Engineer: The target is a fimbrial protein from Escherichia.

Target sequence: MSRFRNSAFMFILSIIAFKSIAGQNATLDMSAEIIQGTCDISFPEGGTIQMGSIDPSPLIGTNQNTTAIHKFAIRAACTGLLNATGTPGIRVSGKTIQSSAGKIFRDDSSSSTGFGIVVAPDKNSGISWGDLKGNGDILGFTGFNPGGTGKVNNDIKMSAAVACGSASECTSQKLKAGSINASIVFSFNYH

Starting minibinder: MDEDDDEYDPSKMPLHIFGFYAYKKDENGNLYYSEELEKELKEETERIMRKTLEEYERKRRRR

A model of the two together, with the target as the first chain:
Amino acid sequence: MSRFRNSAFMFILSIIAFKSIAGQNATLDMSAEIIQGTCDISFPEGGTIQMGSIDPSPLIGTNQNTTAIHKFAIRAACTGLLNATGTPGIRVSGKTIQSSAGKIFRDDSSSSTGFGIVVAPDKNSGISWGDLKGNGDILGFTGFNPGGTGKVNNDIKMSAAVACGSASECTSQKLKAGSINASIVFSFNYH
Amino acid sequence: MDEDDDEYDPSKMPLHIFGFYAYKKDENGNLYYSEELEKELKEETERIMRKTLEEYERKRRRR
């Protein structure tokens, strides 16, 4: 019987299909990544602060006062910042007391009422309410100079404290004994 | 979808802060220290701390 010698035609079809798949996928990703420097965040003294027993009496009946001040540091270990085009910084975020305008951090696991944690850059004069870093706020790098010099392994000195906010919130009627817990996230970003 | 963004990211790190307030109020509203409440809150705070750190570690490893 007849033998059909169209084997070369079927072989050529297989090769053509293989080529058309490979060529299109390679071009889609060429401009997707712009590499800027980044920083790893750590806490040289540990990622946990145990404040222990807190005496709330300095806060009762006062406006925007703080107590139980505990110092800590944020370490930023950076690579590639010398070529960065944005301004490097650290975003502060976490769950906050609604009446505090994002300034007082407090986790729902807390059994106290009205108390939370505030953070600010460390100062010899103590904590001023105007210096607080709240949810969404940016903490800048000390010594960063736009124009090509950035610091690697920058430690930022900080203070944490207990607060209850305005005088109308810091009343014995609104404040209740219990635990005071917060989780505050420090994230490197450009702004 | 957003939960997958909780994978370990060394550029985003939590600081966990724990404390307690062990003062009670008398019938006139005056604050006084309670040693019994302090023992209870110290134990509660340690339990909450462990739970918080375990949940954070679980989120970092979730996949």
């Amino acid at each position: 019987m007849s033998r059909f010698r169209n084997s070369a035609f079927m072989f050529i079809l297989s090769i053509i299909a293989f080529k058309s798949i490979a060529g299109q996928n390679a071009t889609l990703d060429m401009s997707a990544e712009i590499i800027q420097g980044t920083c790893d965040i750590s806490f040289p003294e540990g990622g946990t602060i145990q404040m222990g027993s807190i005496d709330p009496s300095p806060l009762i009946g006062t406006n925007q006062n703080t107590t139980a001040i505990h110092k800590f540091a944020i370490r930023a270990a950076c690579t590639g910042l010398l070529n960065a085009t944005g301004t490097p910084g650290i975003r502060v975020s976490g769950k906050t007391i609604q009446s505090s305008a994002g300034k007082i951090f407090r986790d729902d696991s807390s059994s106290s009422t009205g108390f939370g944690i505030v953070v600010a850059p460390d100062k010899n004069s103590g904590i001023s309410w105007g210096d607080l870093k709240g949810n969404g706020d940016i903490l800048g790098f000390t010594g960063f100079n736009p124009g090509g010099t950035g610091k690697v392994n920058n430690d930022i000195k900080m203070s944490a404290a207990v607060a209850c906010g305005s005088a109308s919130e810091c009343t014995s009627q609104k404040l209740k004994a219990g635990s005071i817990n917060a989780s505050i996230v420090f994230s490197f970003n450009y702004h | 979808m957003d939960e997958d963004d909780d994978e370990y990211d060394p550029s985003k790190m939590p600081l966990h802060i724990f404390g307690f307030y062990a003062y009670k109020k008398d019938e006139n509203g005056n604050l006084y220290y309670s040693e019994e409440l302090e023992k209870e809150l110290k134990e509660e705070t340690e339990r909450i701390m462990r739970k918080t750190l375990e949940e954070y570690e679980r989120k970092r490893r979730r996949r």

All structures and binding effects discussed here are computed predictions, not laboratory measurements.

What does Pro14 to Leu do in the binder's first strand?

Analyst: It is tolerated, with the rank essentially unchanged. Pro14 only grazes the target, while leucine rests against target Ser183, Ile184 and Val185. Binder His16 loses its hydrogen bond to Ser183, which may offset the added packing. The parent sequence keeps proline.

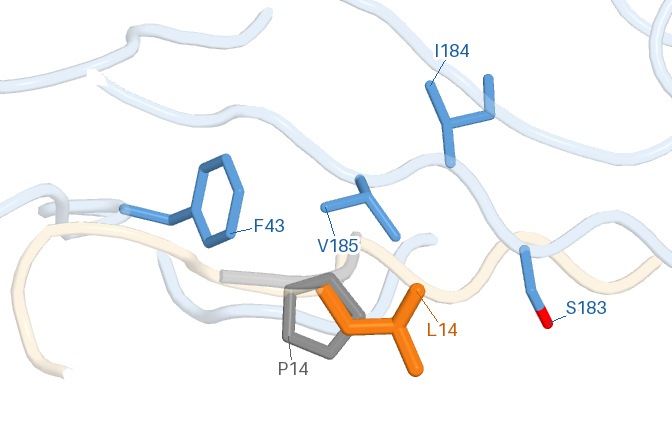
Pro14 to Leu near target Ser183, Ile184 and Val185, with the old side chain gray, the new one orange and target residues blue. Dashes in these pictures mark polar contacts in a single prediction; a bond that most other predictions lack is treated as absent in the text.

Engineer: And Glu44 to Val, in the binder's helix?

Analyst: The design ranks level with the parent sequence and is not kept. Valine cannot make the glutamate's hydrogen bond to target Ser111 and finds no lasting contact, so that bond seems dispensable.

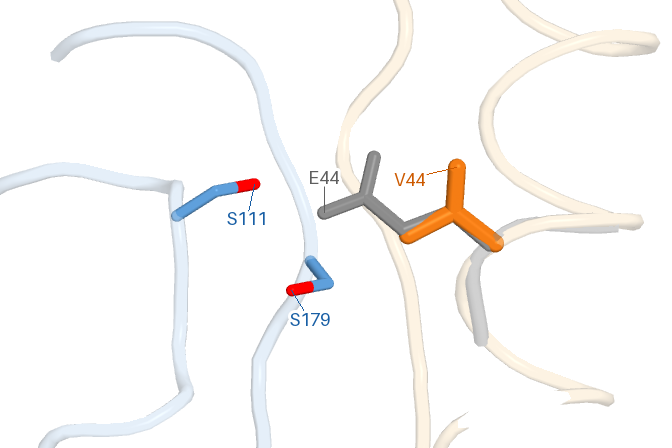
Glu44 to Val, with target Ser111 and Ser179.

Engineer: What about Met49 to Leu, further along the helix?

Analyst: This is predicted to be neutral, so methionine stays. The side chain trades target Gln50 for Thr48, and binder Ile17 loses contact with target Ile184. Either hydrophobic residue appears to serve here.

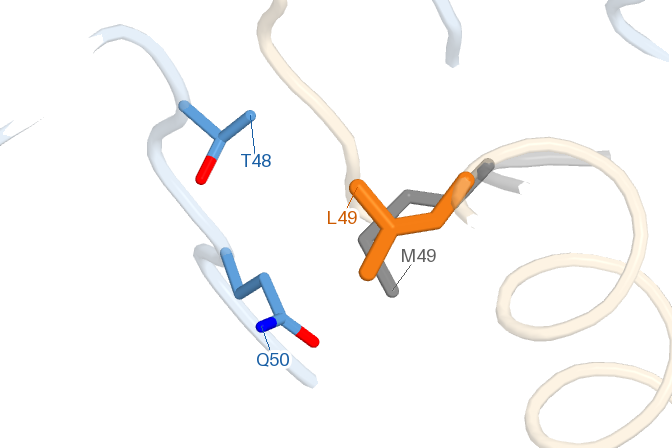
Met49 to Leu, with target Thr48 and Gln50.

Engineer: How does its neighbor respond to Ile48 to Met?

Analyst: The rank holds steady, and isoleucine remains. Both side chains merely brush target Ser109 and Asn181, so there is probably little at stake. Binder His16 again loses its bond to target Ser183, without evident cost.

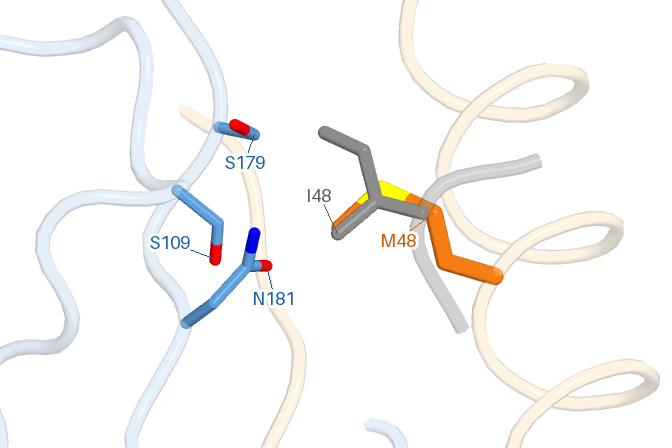
Ile48 to Met, with target Ser109, Ser179 and Asn181.

Engineer: Back in the first strand, what happens with Leu15 to Thr?

Analyst: It is predicted to be severely damaging and is discarded. Leu15 nestles among target Phe43, Gly47, Ile49, Phe72 and Phe186, while its backbone pairs with Ile184. With threonine, the binder has no reliable placement. A smaller, polar side chain presumably cannot satisfy this hydrophobic pocket.

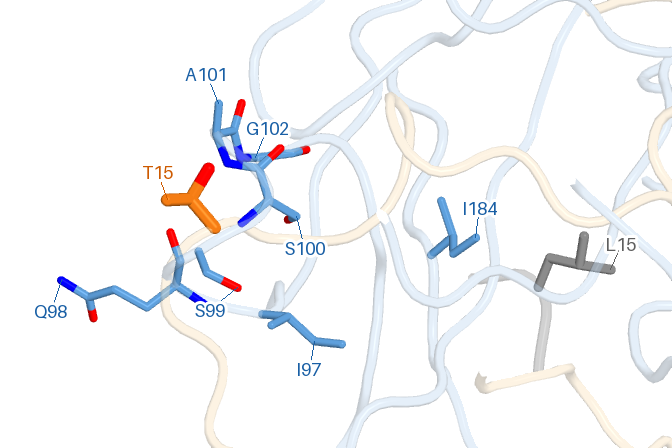
Leu15 to Thr, with the variant laid onto the earlier design's pose and target Ile97 through Gly102 and Ile184 drawn.

Engineer: And Phe18 to Leu, on the same strand?

Analyst: That substitution is tolerated but not adopted. Leucine gives up the ring's packing on target Thr48 and Asn181, and binder Ile17 loses target Ile184. The backbone hydrogen bonds to target Ile49 and Met51 survive, suggesting that they matter more than the ring.

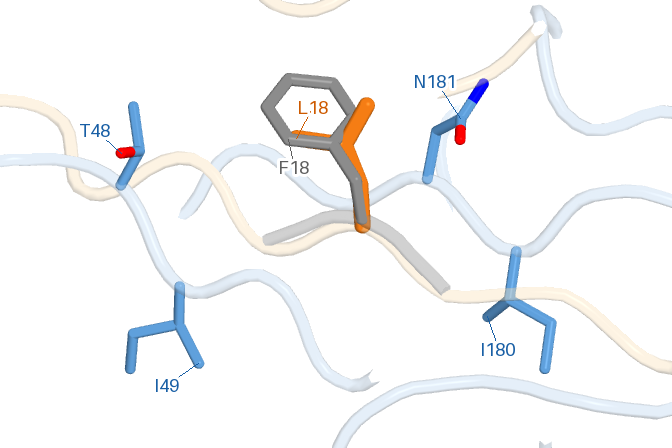
Phe18 to Leu, with target Thr48, Ile49 and Asn181.

Engineer: What comes of Tyr21 to Arg, at the strand's end?

Analyst: The design ranks lower, so tyrosine stays. Arginine retains the backbone bond to target Gly178 and the packing on Pro56, Phe115 and Ala177, but loses Lys176. Binder Ile17 also slips from target Ile184, though that happens in neutral designs too. A positive charge probably suits this largely nonpolar patch poorly, especially beside a lysine.

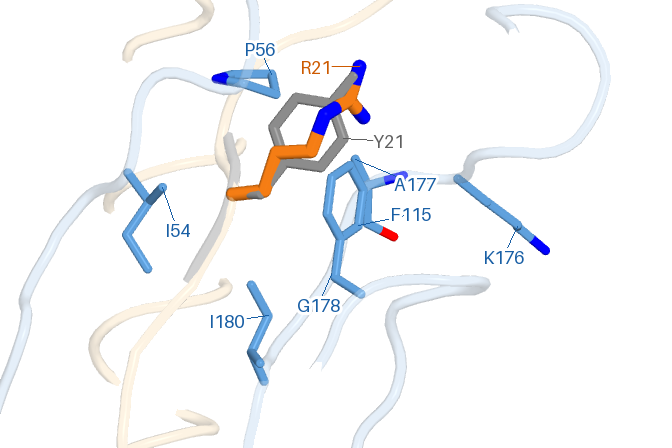
Tyr21 to Arg, with target Pro56, Phe115, Lys176 and Ala177.

Engineer: Next door, how does Phe20 to Tyr fare?

Analyst: It ranks higher and becomes the parent sequence. Both rings lie against target Gly52 and Ser53, with backbone bonds to Gly52 and Ile54. The added hydroxyl may suit a partly exposed site, but the unchanged contacts do not explain the gain.

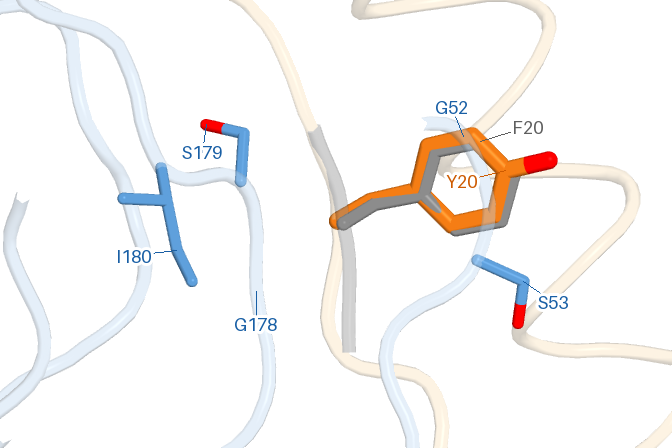
Phe20 to Tyr, with target Gly52 and Ser53.

Engineer: What about Tyr8 to Asp, Ser11 to Tyr, Met13 to Tyr and Leu15 to Ile together?

Analyst: The combination is predicted to be tolerated, and none of it carries forward. Ile15 preserves leucine's pocket contacts, consistent with a need for hydrophobic bulk there. Binder position 8 has no steady contact either way. Tyr11 loses the backbone bond to target Phe188, and Tyr13 keeps target Ile41 but loses Phe43. Binder Pro10 and Lys12 also let go, so this end of the interface seems forgiving, although individual effects could cancel.

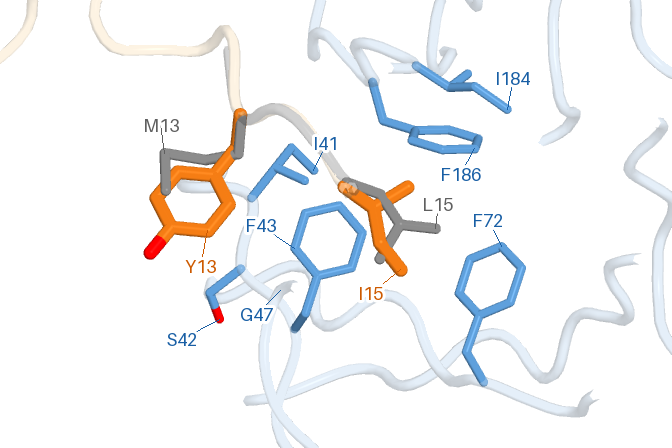
Leu15 to Ile and Met13 to Tyr, with target Ile41, Phe43, Phe72 and Phe186.

Engineer: Does reversing a charge with Lys12 to Glu matter?

Analyst: The rank hardly moves, and lysine is retained. Glutamate keeps the packing on target Ser187, hydrogen-bonds to it and reaches Val185, while binder Gly29 loses a backbone bond to target Ser172. These uncharged neighbors apparently accept either charge.

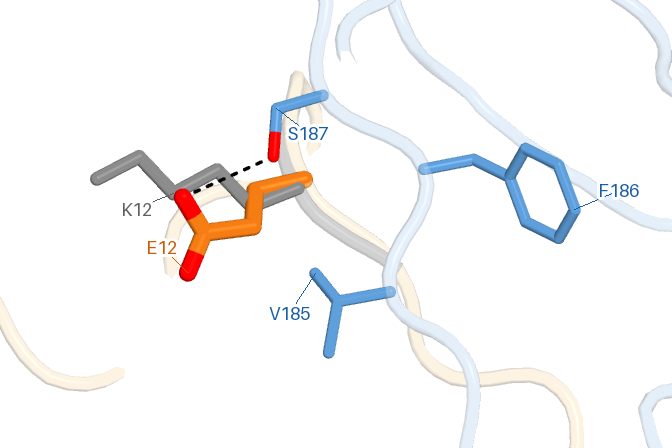
Lys12 to Glu, with target Val185 and Ser187.

Engineer: What does His16 to Pro do in mid-strand?

Analyst: It ranks far lower and is dropped. His16 makes backbone bonds to target Gly47 and Ile49 and a hydrogen bond to Ser183. Proline holds none of these, the binder shifts, and its Leu15, Ile17 and Phe18 each lose some packing. Proline lacks an amide hydrogen and restricts the backbone, which likely disrupts the strand pairing.

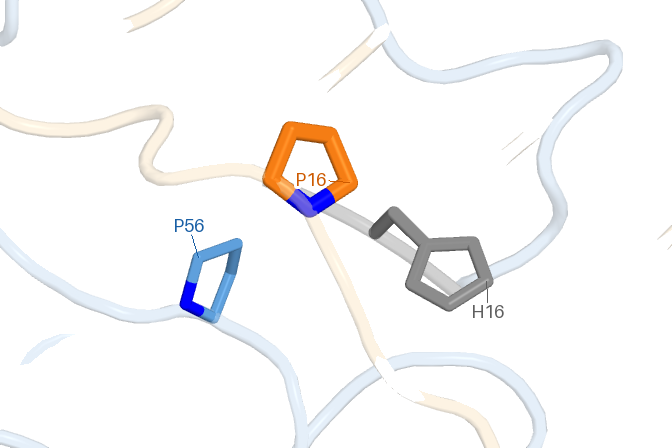
His16 to Pro, with the old binder laid onto the new pose and target Pro56 drawn.

Engineer: And His16 to Phe?

Analyst: This is predicted to be advantageous, and it enters the parent sequence. Phenylalanine keeps the backbone bonds to target Gly47 and Ile49 and packs against Ser183 instead of hydrogen-bonding to it. Binder Glu44 also regains its bond to target Ser111, which had lapsed. The position seems to need intact pairing, with a nonpolar ring as a bonus.

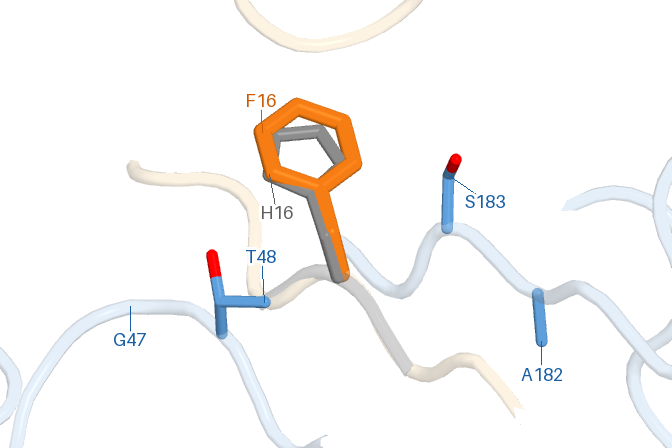
His16 to Phe, with target Gly47, Thr48 and Ser183.

Engineer: How do Ser11 to Thr, Tyr21 to Leu, Tyr23 to Phe and Leu31 to Ile work as a set?

Analyst: The design ranks higher, and all four join the parent sequence. Thr11 keeps the backbone bond to target Phe188. Leu21 holds target Pro56, Phe115 and Gly178 while exchanging Lys176 and Ala177 for Ile54 and Ile180. Phe23, in the second strand, leaves target Asp55, keeps Pro56 and takes up Phe115, Lys176 and Ala177. Ile31, in the third strand, adds target Pro56 to its contact with Ile60. Fuller hydrophobic coverage of this patch is a plausible cause, but no single substitution can be credited.

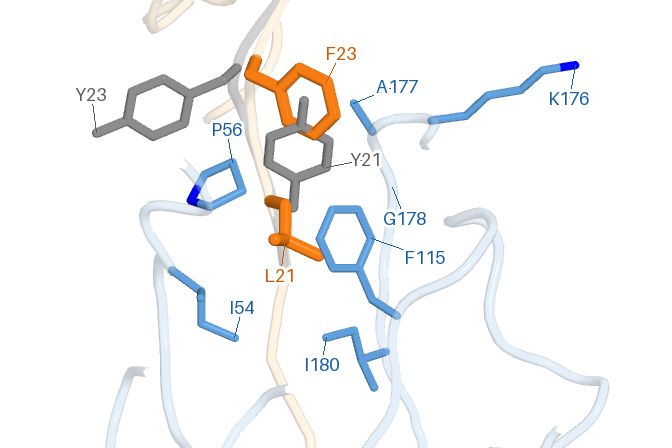
Tyr21 to Leu and Tyr23 to Phe, with target Ile54, Pro56, Phe115, Lys176, Ala177 and Ile180.

Engineer: What about Thr11 to Phe, in the loop before the first strand?

Analyst: It is tolerated, with no gain, so threonine remains. The ring only skims the target, and the backbone bond to target Phe188 disappears. Binder Pro10 releases target Asp40 and Ile41, and binder Lys12 releases target Ser187. This resembles the design containing Tyr11: bulk seems to loosen this end at little predicted cost.

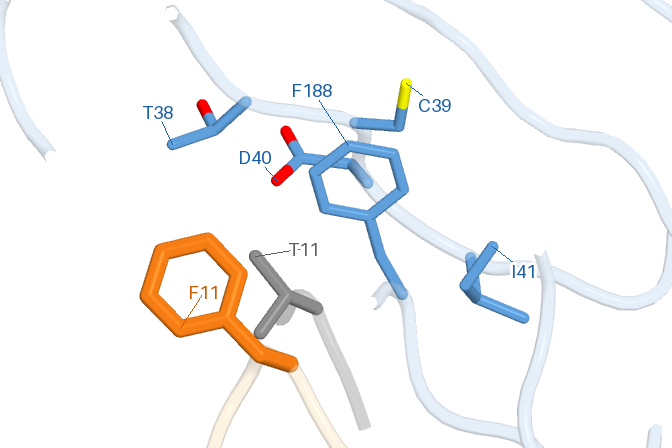
Thr11 to Phe, with target Asp40, Ile41 and Phe188.

Engineer: And Lys12 to Asp, Gly19 to Met, Phe23 to Gly and Glu44 to Asp together?

Analyst: They are predicted to be heavily damaging, and the parent sequence stands. No dependable binding arrangement emerges. Gly19 pairs with target Ile180, where methionine may not fit, and glycine at binder position 23 removes the ring covering target Pro56 and Phe115. Binder positions 12 and 44 accept other substitutions, making them weaker suspects, but the effects cannot be separated.

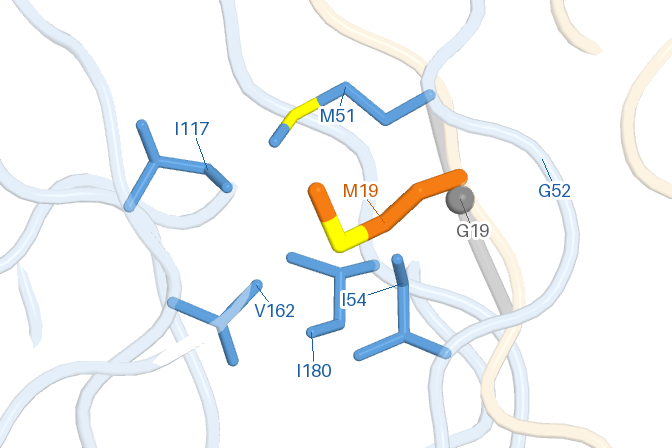
Gly19 to Met, with target Met51, Ile54, Ile117 and Ile180.

Engineer: Which design is best overall?

Analyst: The one carrying Ser11 to Thr, His16 to Phe, Phe20 to Tyr, Tyr21 to Leu, Tyr23 to Phe and Leu31 to Ile. It ranks far higher than the start, with a confidently predicted interface.

Final sequence: MDEDDDEYDPTKMPLFIFGYLAFKKDENGNIYYSEELEKELKEETERIMRKTLEEYERKRRRR

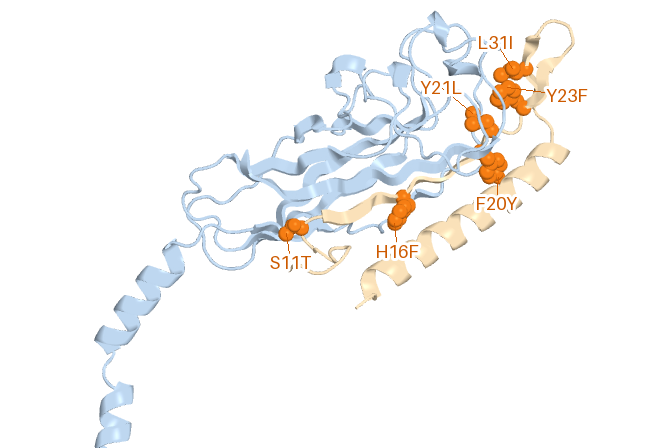
The whole final complex, with the target pale blue, the binder pale orange and side chains that differ from the start as orange spheres.

Engineer: So what does this target want from a binder?

Analyst: The predictions favor an unbroken strand that pairs with target Gly47 through Ile54 on one side and Gly178 through Phe188 on the other. Binder Met13, Leu15 and Ile17 supply hydrophobic packing, with leucine or possibly isoleucine suiting position 15. Phenylalanine is favored at 16 and tyrosine at 20, while Leu21, Phe23 and Ile31 are favored as a group around target Pro56. Binder positions 11, 12, 14, 18, 44, 48 and 49 show more latitude.

The predictions argue against a small polar residue at 15, proline at 16 and arginine at 21. Keeping Gly19 small and position 23 aromatic is prudent, though that evidence comes from combined substitutions.